# Reshaping a minibinder against a cyclic nucleotide-binding domain

The target, a cyclic nucleotide-binding domain-containing protein from Flavobacteriaceae: MDLLLENIAKYVSLTKDEQEIVMEYFKIRNYPSKSILLDCGEVCKKYLFVLSGVLRNYTLDDNAIEHTVSFATKGEWITDMRSLVFDTPCNSFIQVLGDARVIVLNRCDQLALFDEVPMMERYFRILVENAVVANQERMLENFSLSAERRYKKFIKRFPNIVEDVSQKDIASYLGVTPEFFSRIKRGRINN

The starting design, a 92-residue minibinder: SEEEEKLIELLKEMYEKWMEILQDDPEAREELRESYEEAMAESGKGDQKKLARLAKILLRNGNQAVRDKDPERLEDLEDLAAEIEKVIEKLE

Co-folded model of the target and the binder:
């Protein structure tokens, strides 16, 4: 819980009373490796904050090949925003990679929390703006940078992720084959 | 207090109804059990506002879980939910 309050304090100020109220809305859950927290076709009801471990958001194509959309690590939120906001079935999965501790916020509680502690609505607005910016930057990088450069940015963005995430999942996130990814890691591309 | 004791009795009754309806949803049952135990543990500590908030969260989440699983069964719970809300309002 202290990690979440520290994260909130980066963006907004809460009184001590407000902090106590906020903490009552959030539930800590522990999940073993490979747990599926959001299954395709379900309506996403939860916003998730990572206390420890890594969560992966991915989709399946028509050939059942996984395509990694994003990761969330310590101190980050993850959800299927479209499914959460519009209350419609999702097209993605959220999977735990390695054992994870997570704070869960149910959508109905999030909306009630905004009414009771309005500053939390400002907090989530800032989080969404930051997420939009980050997604735009990633999209531009996919158009303008080599896979090697994107891997270097990935390591800078997620410096400790390799301990919990397979090479296959990293390659999927970068949009390259595992074989090509191996060459990037060895530094043999453009020799 | 009498209001606090009445709330606890009503929450126990509602919880049993949720558990029956949600027999096939072990995840929802576990989440509600944790929320229920948190509210029960707060009773008798003298912080009526905290108890009221925990009860409100529990009621919202329990009714949402029923709505997601079997929305027609939500009508069976309306009178009890309304009574719980009245007692919550007195404690706020």
């Amino acid at each position: 819980m202290d990690l979440l309050l520290e994260n909130i304090a980066k963006y907004v100020s809460l009184t001590k009373d407000e902090q106590e109220i906020v903490m009552e809305y959030f539930k800590i859950r522990n999940y073993p490796s490979k747990s599926i927290l959001l299954d395709c076709g379900e309506v996403c009801k939860k916003y998730l904050f990572v206390l420890s471990g890594v969560l992966r958001n991915y989709t399946l194509d028509d050939n059942a090949i996984e395509h990694t959309v994003s990761f969330a690590t310590k101190g980050e939120w993850i959800t299927d925003m479209r499914s959460l906001v519009f209350d419609t079935p999702c097209n993605s999965f959220i999977q735990v990679l390695g054992d994870a501790r997570v704070i869960v916020l149910n959508r109905c509680d999030q909306l009630a929390l905004f009414d009771e502690v309005p500053m939390m609505e400002r907090y989530f607005r800032i989080l969404v703006e930051n997420a939009v910016v980050a997604n735009q930057e990633r999209m531009l990088e996919n158009f303008s940078l080599s896979a090697e450069r994107r891997y270097k940015k990935f390591i800078k963005r997620f410096p400790n992720i390799v301990e919990d995430v397979s090479q296959k999942d990293i390659a999927s996130y970068l949009g390259v084959t595992p074989e090509f990814f191996s060459r990037i890691k060895r530094g043999r591309i453009n020799n | 207090s009498e209001e606090e004791e009445k709330l606890i009795e009503l929450l126990k009754e509602m919880y049993e109804k949720w558990m029956e309806i949600l027999q096939d949803d072990p995840e929802a049952r576990e989440e509600l059990r944790e929320s229920y135990e948190e509210a029960m543990a707060e009773s008798g500590k003298g912080d009526q506002k905290k108890l009221a908030r925990l009860a409100k969260i529990l009621l919202r989440n329990g009714n949402q879980a029923v709505r997601d699983k079997d929305p027609e069964r939500l009508e069976d719970l309306e009178d009890l939910a309304a009574e719980i809300e009245k007692v919550i309002e007195k404690l706020e």

The site on the target spans helices and strands and is rich in charge. Binder helix 2 faces its basic side, where binder Glu31, Glu34 and Glu38 form salt bridges with target Lys46, Arg29 and Lys27, respectively. Binder helix 3 runs across a more acidic surface, including target Glu24, Tyr25, Cys108 and Asp109, and reaches target Lys45 in a loop.

All structures and effects here come from computation, not from experiment. Each trial is compared with the baseline, the best design up to that point.

## Trial 1: p.Asn61Ser

The predicted effect of p.Asn61Ser is strongly negative. On binder helix 3, Asn61 hydrogen-bonds to target Asn106 and Asp109. Serine is shorter and probably cannot span the same gap. No reliable binding arrangement emerges, so the starting design remains the baseline.

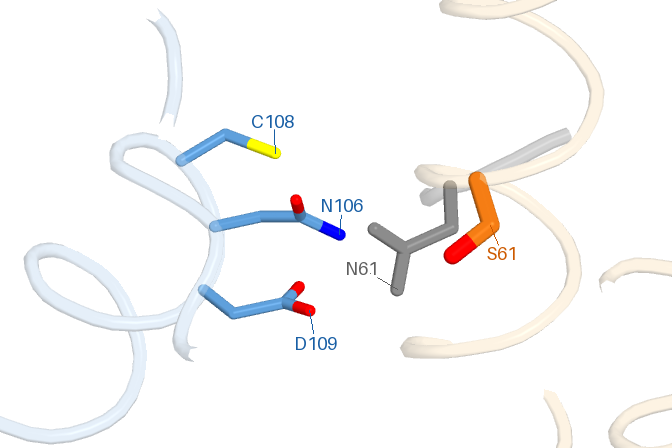
Binder p.Asn61Ser, with the old side chain gray, the new one orange, and target Asn106, Cys108 and Asp109 blue. These views use one predicted model apiece and draw its polar contacts as dashes; the description keeps to bonds found in a majority of the models.

## Trial 2: p.Glu31Trp/p.Asn61Ser

The pair p.Glu31Trp/p.Asn61Ser comes out ahead in the prediction. Binder position 31 trades its salt bridge to target Lys46 for a broad indole ring lying against target Lys27, Arg29, Val104 and Asn106. Binder Glu27 takes over the bridge, binder Ser35 gains a hydrogen bond to target Lys27, and Ser61 only grazes the asparagine's former partners.

Since the serine alone is harmful, the tryptophan accounts for the recovery, probably by covering nonpolar surface on the target's strands. Both substitutions are carried forward.

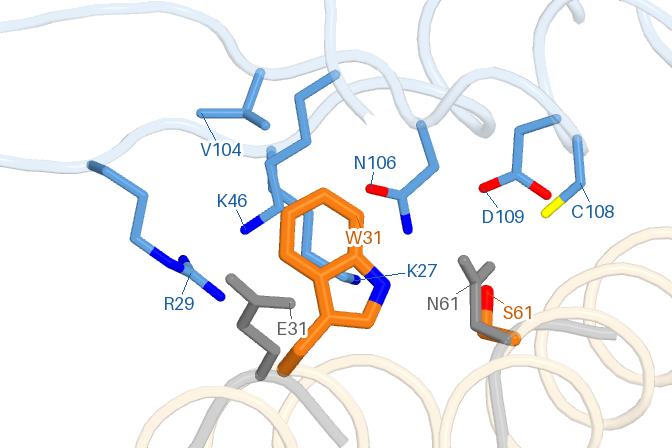
Binder p.Glu31Trp/p.Asn61Ser with target Lys27, Arg29, Lys46, Val104, Asn106 and Asp109.

## Trial 3: p.Glu30Ser/p.Ile57Leu

With p.Glu30Ser/p.Ile57Leu, the modelled interaction gets much weaker. In the baseline, binder Glu30 only brushes target Arg29, while binder Ile57 rests against target Glu24 and Tyr25. The variant cannot be placed with confidence. Leucine's different branching may spoil the fit, but the two substitutions cannot be judged separately.

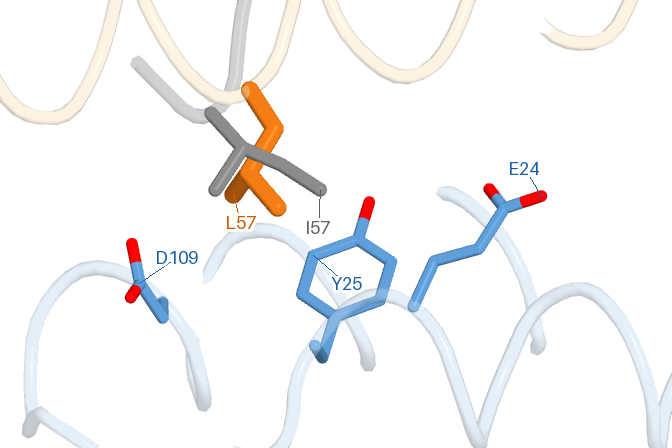
Binder p.Ile57Leu with target Glu24, Tyr25 and Asp109.

## Trial 4: p.Arg67Lys

The p.Arg67Lys variant is superior by the score and becomes the baseline. This helix 3 position keeps its positive charge, and neither side chain makes lasting contact with the target, so the contacts do not explain the gain.

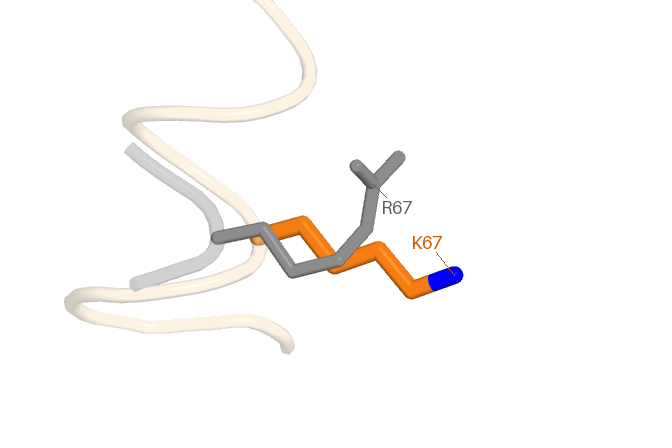
Binder p.Arg67Lys, with no target residue near enough to draw.

## Trial 5: p.Glu30Arg

With p.Glu30Arg, the design is predicted to bind far more weakly. The charge reversal on helix 2 puts a positive side chain close to target Arg29, and repulsion is a likely cost. Elsewhere, binder Arg60 loses its salt bridge to target Asp109.

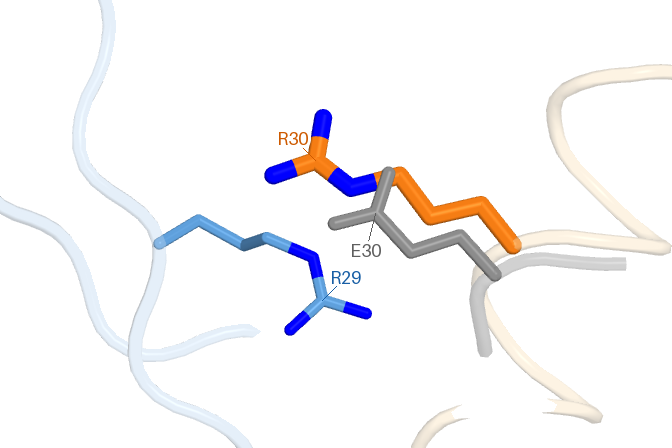
Binder p.Glu30Arg beside target Arg29.

## Trial 6: p.Arg53Tyr

The p.Arg53Tyr substitution falls far behind in the prediction. Arg53, on binder helix 3, lies against target Ile21 and forms a salt bridge with target Glu24. Tyrosine offers packing surface but no positive charge, which may be why the variant has no dependable placement on the target.

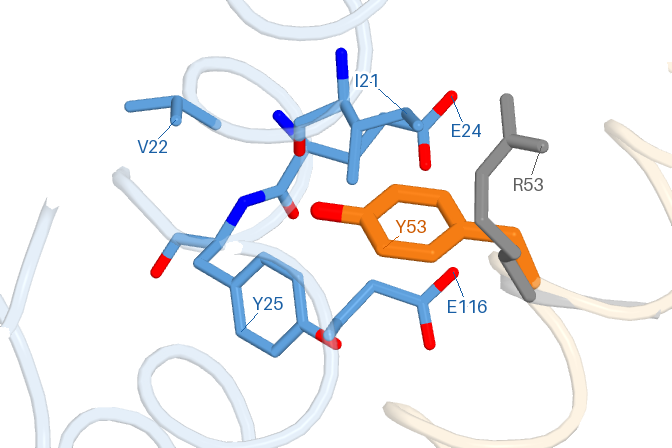
Binder p.Arg53Tyr overlaid on the earlier design's pose, with target Ile21, Glu24, Tyr25 and Glu116.

## Trial 7: p.Glu34Tyr/p.Asp68Trp

Together, p.Glu34Tyr/p.Asp68Trp have a large negative predicted effect. Binder Glu34 pairs with target Arg29 and leans on target Lys27, while binder Asp68 pairs with target Lys45. With aromatic rings in their place, the complex becomes uncertain. Lost charge pairing or added bulk could be responsible, at either position.

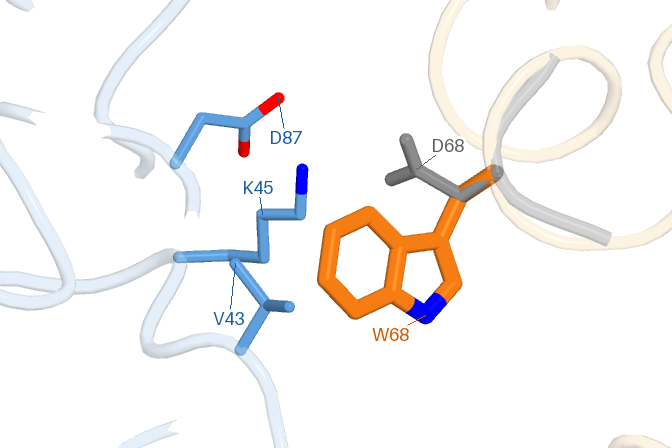
Binder p.Asp68Trp overlaid on the earlier design's pose, with target Val43, Lys45 and Asp87.

## Trial 8: p.Lys50Asn

The modelled interaction weakens sharply with p.Lys50Asn. In the current baseline, Lys50 on binder helix 3 forms a salt bridge with target Glu20. Asparagine is short and neutral, so it presumably cannot replace that attraction, and no trustworthy complex is found.

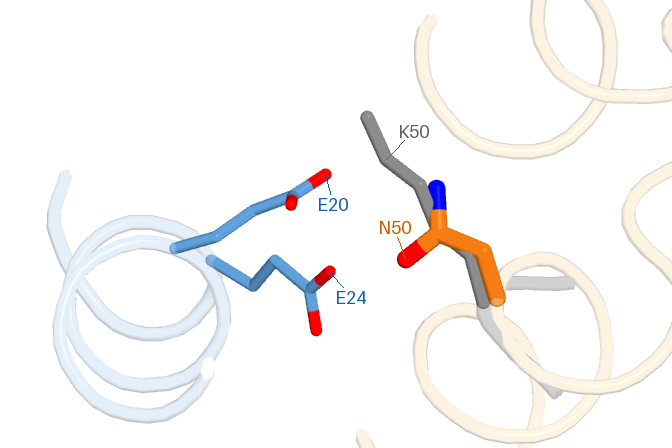
Binder p.Lys50Asn overlaid on the earlier design's pose, with target Glu20 and Glu24.

## Trial 9: p.Trp31Glu/p.Ser35Trp

By the score, p.Trp31Glu/p.Ser35Trp is far inferior. The pair effectively moves the tryptophan one turn along binder helix 2. It removes both the ring that covers target Lys27, Val104 and Asn106 and the hydroxyl that bonds to target Lys27, leaving the binding mode unresolved. A ring at position 35 apparently cannot make up for those losses.

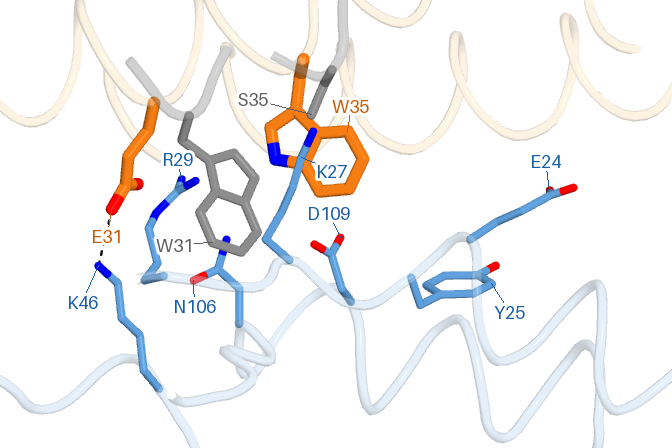
Binder p.Trp31Glu/p.Ser35Trp with target Tyr25, Lys27, Arg29, Lys46 and Asn106.

## Trial 10: p.Lys50Phe

The p.Lys50Phe variant is predicted to bind much more weakly. A hydrophobic ring replaces the binder lysine that pairs with target Glu20, and no convincing fit emerges. Phenylalanine seems a poor match for the carboxylates of target Glu20 and Glu24.

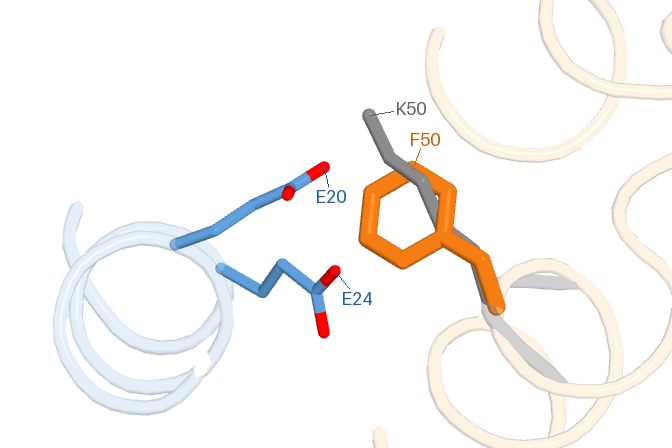
Binder p.Lys50Phe overlaid on the earlier design's pose, with target Glu20 and Glu24.

## Trial 11: p.Trp31Leu

With p.Trp31Leu, the design comes out far behind in the prediction, and its position on the target is uncertain. Leucine is hydrophobic, but it is probably too small to cover target Lys27, Val104 and Asn106 as the binder's flat indole does.

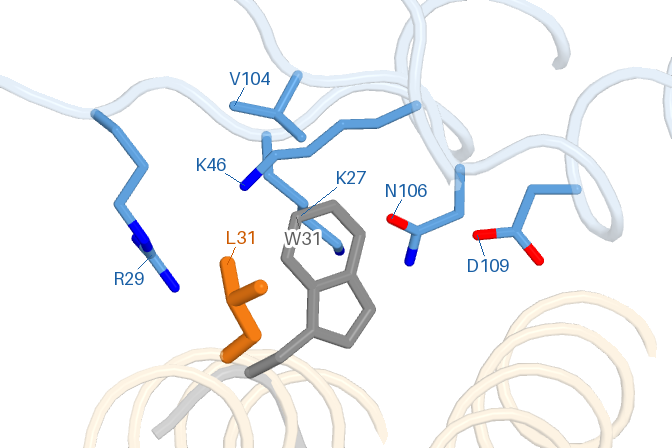
Binder p.Trp31Leu with target Lys27, Arg29, Val104 and Asn106.

## Trial 12: p.Lys50Arg

The predicted effect of p.Lys50Arg is negative. The salt bridge from binder position 50 shifts from target Glu20 to Glu24, and binder Arg53 gains one with target Glu116. Keeping the charge costs less than asparagine or phenylalanine does, which suggests that charge matters here. Lysine's geometry may still suit the spot better, and it stays.

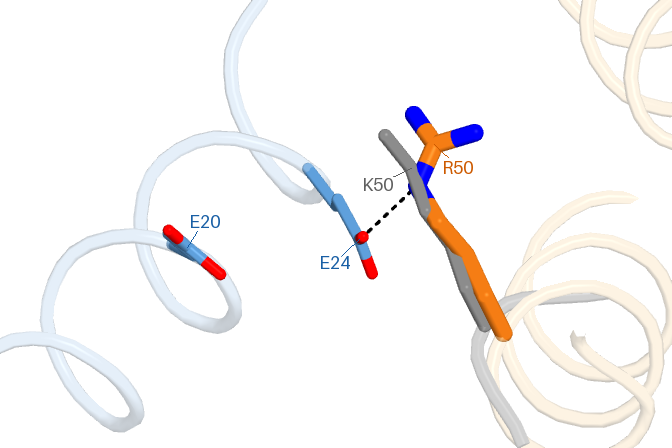
Binder p.Lys50Arg with target Glu20 and Glu24.

## Trial 13: p.Arg60Gln

The p.Arg60Gln substitution makes the modelled interaction much weaker. On binder helix 3, Arg60 lies along target Cys108 and Ala112 and forms a salt bridge with target Asp109. Glutamine still touches Cys108 and hydrogen-bonds to its backbone, but gives up the other contacts.

Meanwhile, binder Ser61 gains a hydrogen bond to target Asp109, and binder Arg53 gains packing and a salt bridge with target Glu116. These additions apparently do not repay the loss of the long, charged side chain.

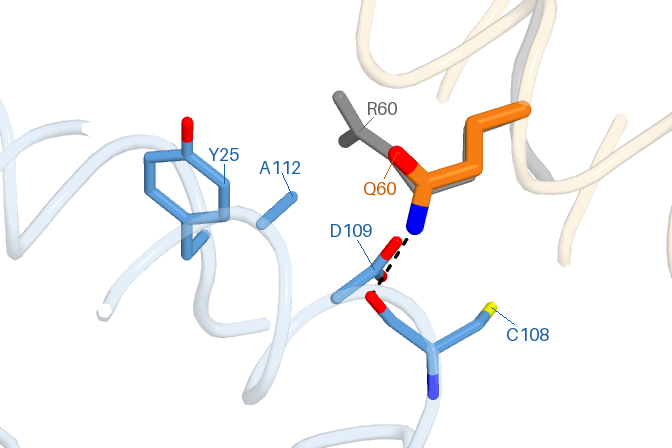
Binder p.Arg60Gln with target Tyr25, Cys108, Asp109 and Ala112.

## Trial 14: p.Trp31Phe

The p.Trp31Phe variant is greatly inferior by the score and has no well-defined binding mode. Phenylalanine keeps binder position 31 aromatic, but lacks tryptophan's second ring and its NH group. Aromatic character alone seems insufficient for the patch formed by target Lys27, Val104 and Asn106.

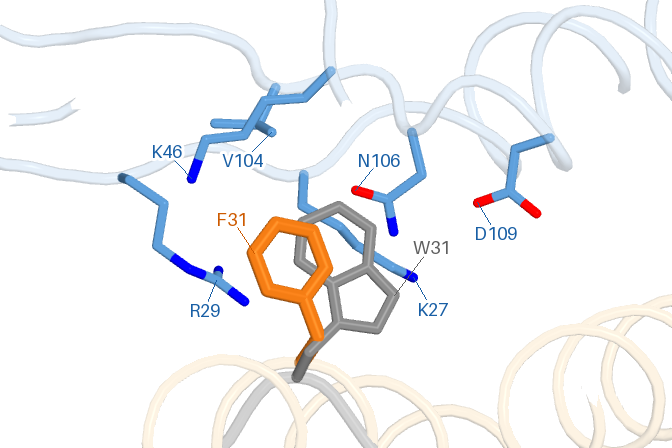
Binder p.Trp31Phe with target Lys27, Arg29, Val104 and Asn106.

## Trial 15: p.Arg53Tyr/p.Ser61Val

Much weaker binding is predicted for p.Arg53Tyr/p.Ser61Val. The binder again loses the arginine that engages target Ile21 and Glu24, and now also has a nonpolar valine where serine skims target Asn106 and Asp109. As with the tyrosine alone, no credible complex results. Valine provides no rescue, though its own effect is unknown.

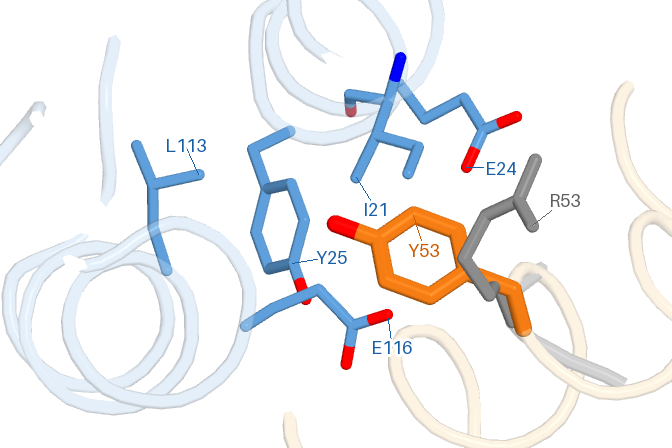
Binder p.Arg53Tyr overlaid on the earlier design's pose, with target Ile21, Glu24, Leu113 and Glu116.

## Trial 16: p.Ser35His

For p.Ser35His, the predicted effect is strongly negative. Ser35 on binder helix 2 hydrogen-bonds to target Lys27. Histidine can also form hydrogen bonds, but its ring may crowd this spot. The variant's placement is too uncertain to confirm that.

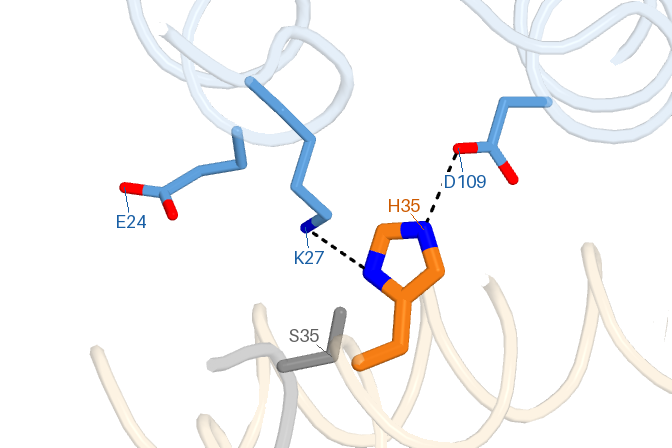
Binder p.Ser35His with target Glu24, Lys27 and Asp109.

## Trial 17: p.Trp18Tyr

The modelled interaction gets stronger with p.Trp18Tyr, which joins the baseline. Position 18 is on binder helix 1, and neither ring touches the target consistently. Binder Arg53 now rests against target Glu116, while binder Gln64 loses contact with target Cys108. A small adjustment among the binder's helices is possible, but the contacts give no clear explanation.

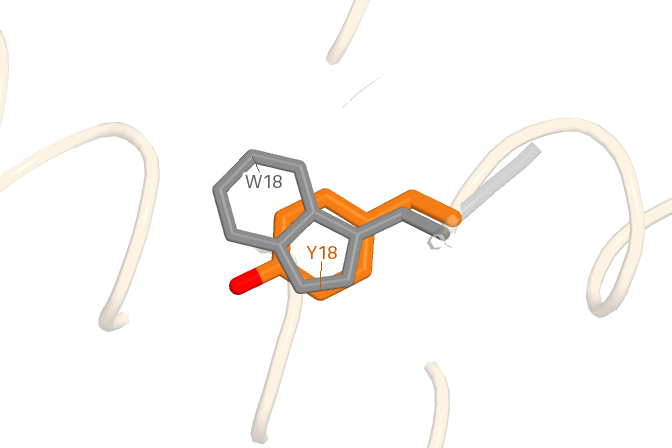
Binder p.Trp18Tyr, with no target residue close enough to show.

## Trial 18: p.Lys50Ile

The p.Lys50Ile substitution comes out far behind in the prediction. In this baseline, binder Lys50 lies against target Glu24. Isoleucine offers hydrocarbon surface, yet yields no reliable complex. As with the other neutral replacements, losing a long, positive side chain beside an acidic patch is the likely cost.

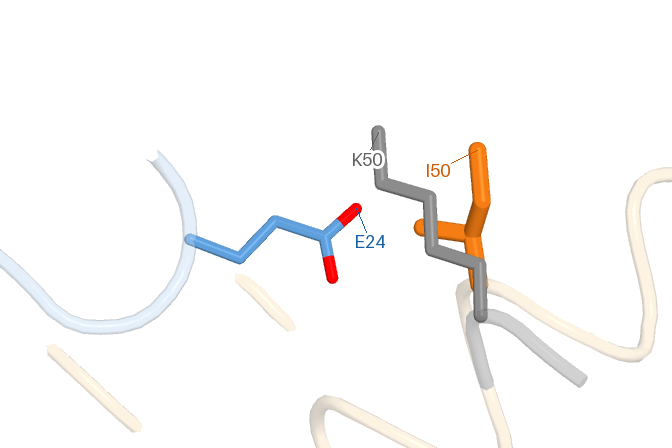
Binder p.Lys50Ile beside target Glu24.

## The final design: p.Trp18Tyr/p.Glu31Trp/p.Asn61Ser/p.Arg67Lys

The best design overall is the one from trial 17: SEEEEKLIELLKEMYEKYMEILQDDPEAREWLRESYEEAMAESGKGDQKKLARLAKILLRSGNQAVKDKDPERLEDLEDLAAEIEKVIEKLE

It is far superior to the starting design by the score, and its interface is predicted with confidence.

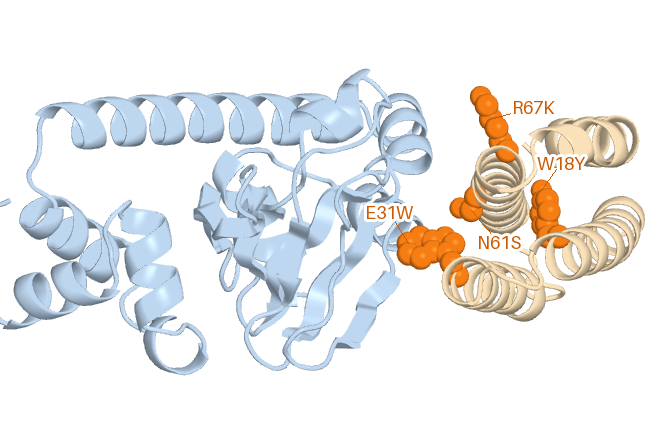
The whole final complex, with the target pale blue, the binder pale orange and the side chains that differ from the start as orange spheres.

## What this target wants from a binder

On binder helix 2, the predictions favor tryptophan at position 31, spread over target Lys27, Val104 and Asn106. Around it, acidic side chains at binder positions 27, 34 and 38 pair with target Lys46, Arg29 and Lys27, respectively, and a small serine at 35 hydrogen-bonds to target Lys27.

On binder helix 3, they favor long, positive side chains: lysine at 50 and arginine at 53 near target Glu24, and arginine at 60 against target Asp109. Binder Leu54 and Ile57 supply hydrophobic packing, and binder Asp68 pairs with target Lys45, although none of these is tested alone. Binder Ser61 is favored only in combination with Trp31, while binder Tyr18 and Lys67 help without lasting target contact.

The predictions argue against smaller side chains in place of binder Trp31, a positive charge at 30, bulky rings at 35, and neutral residues at 50, 53 or 60. Overall, they favor a binder that meets each charged side of the site with the opposite charge and lays a broad indole ring on the target's strands.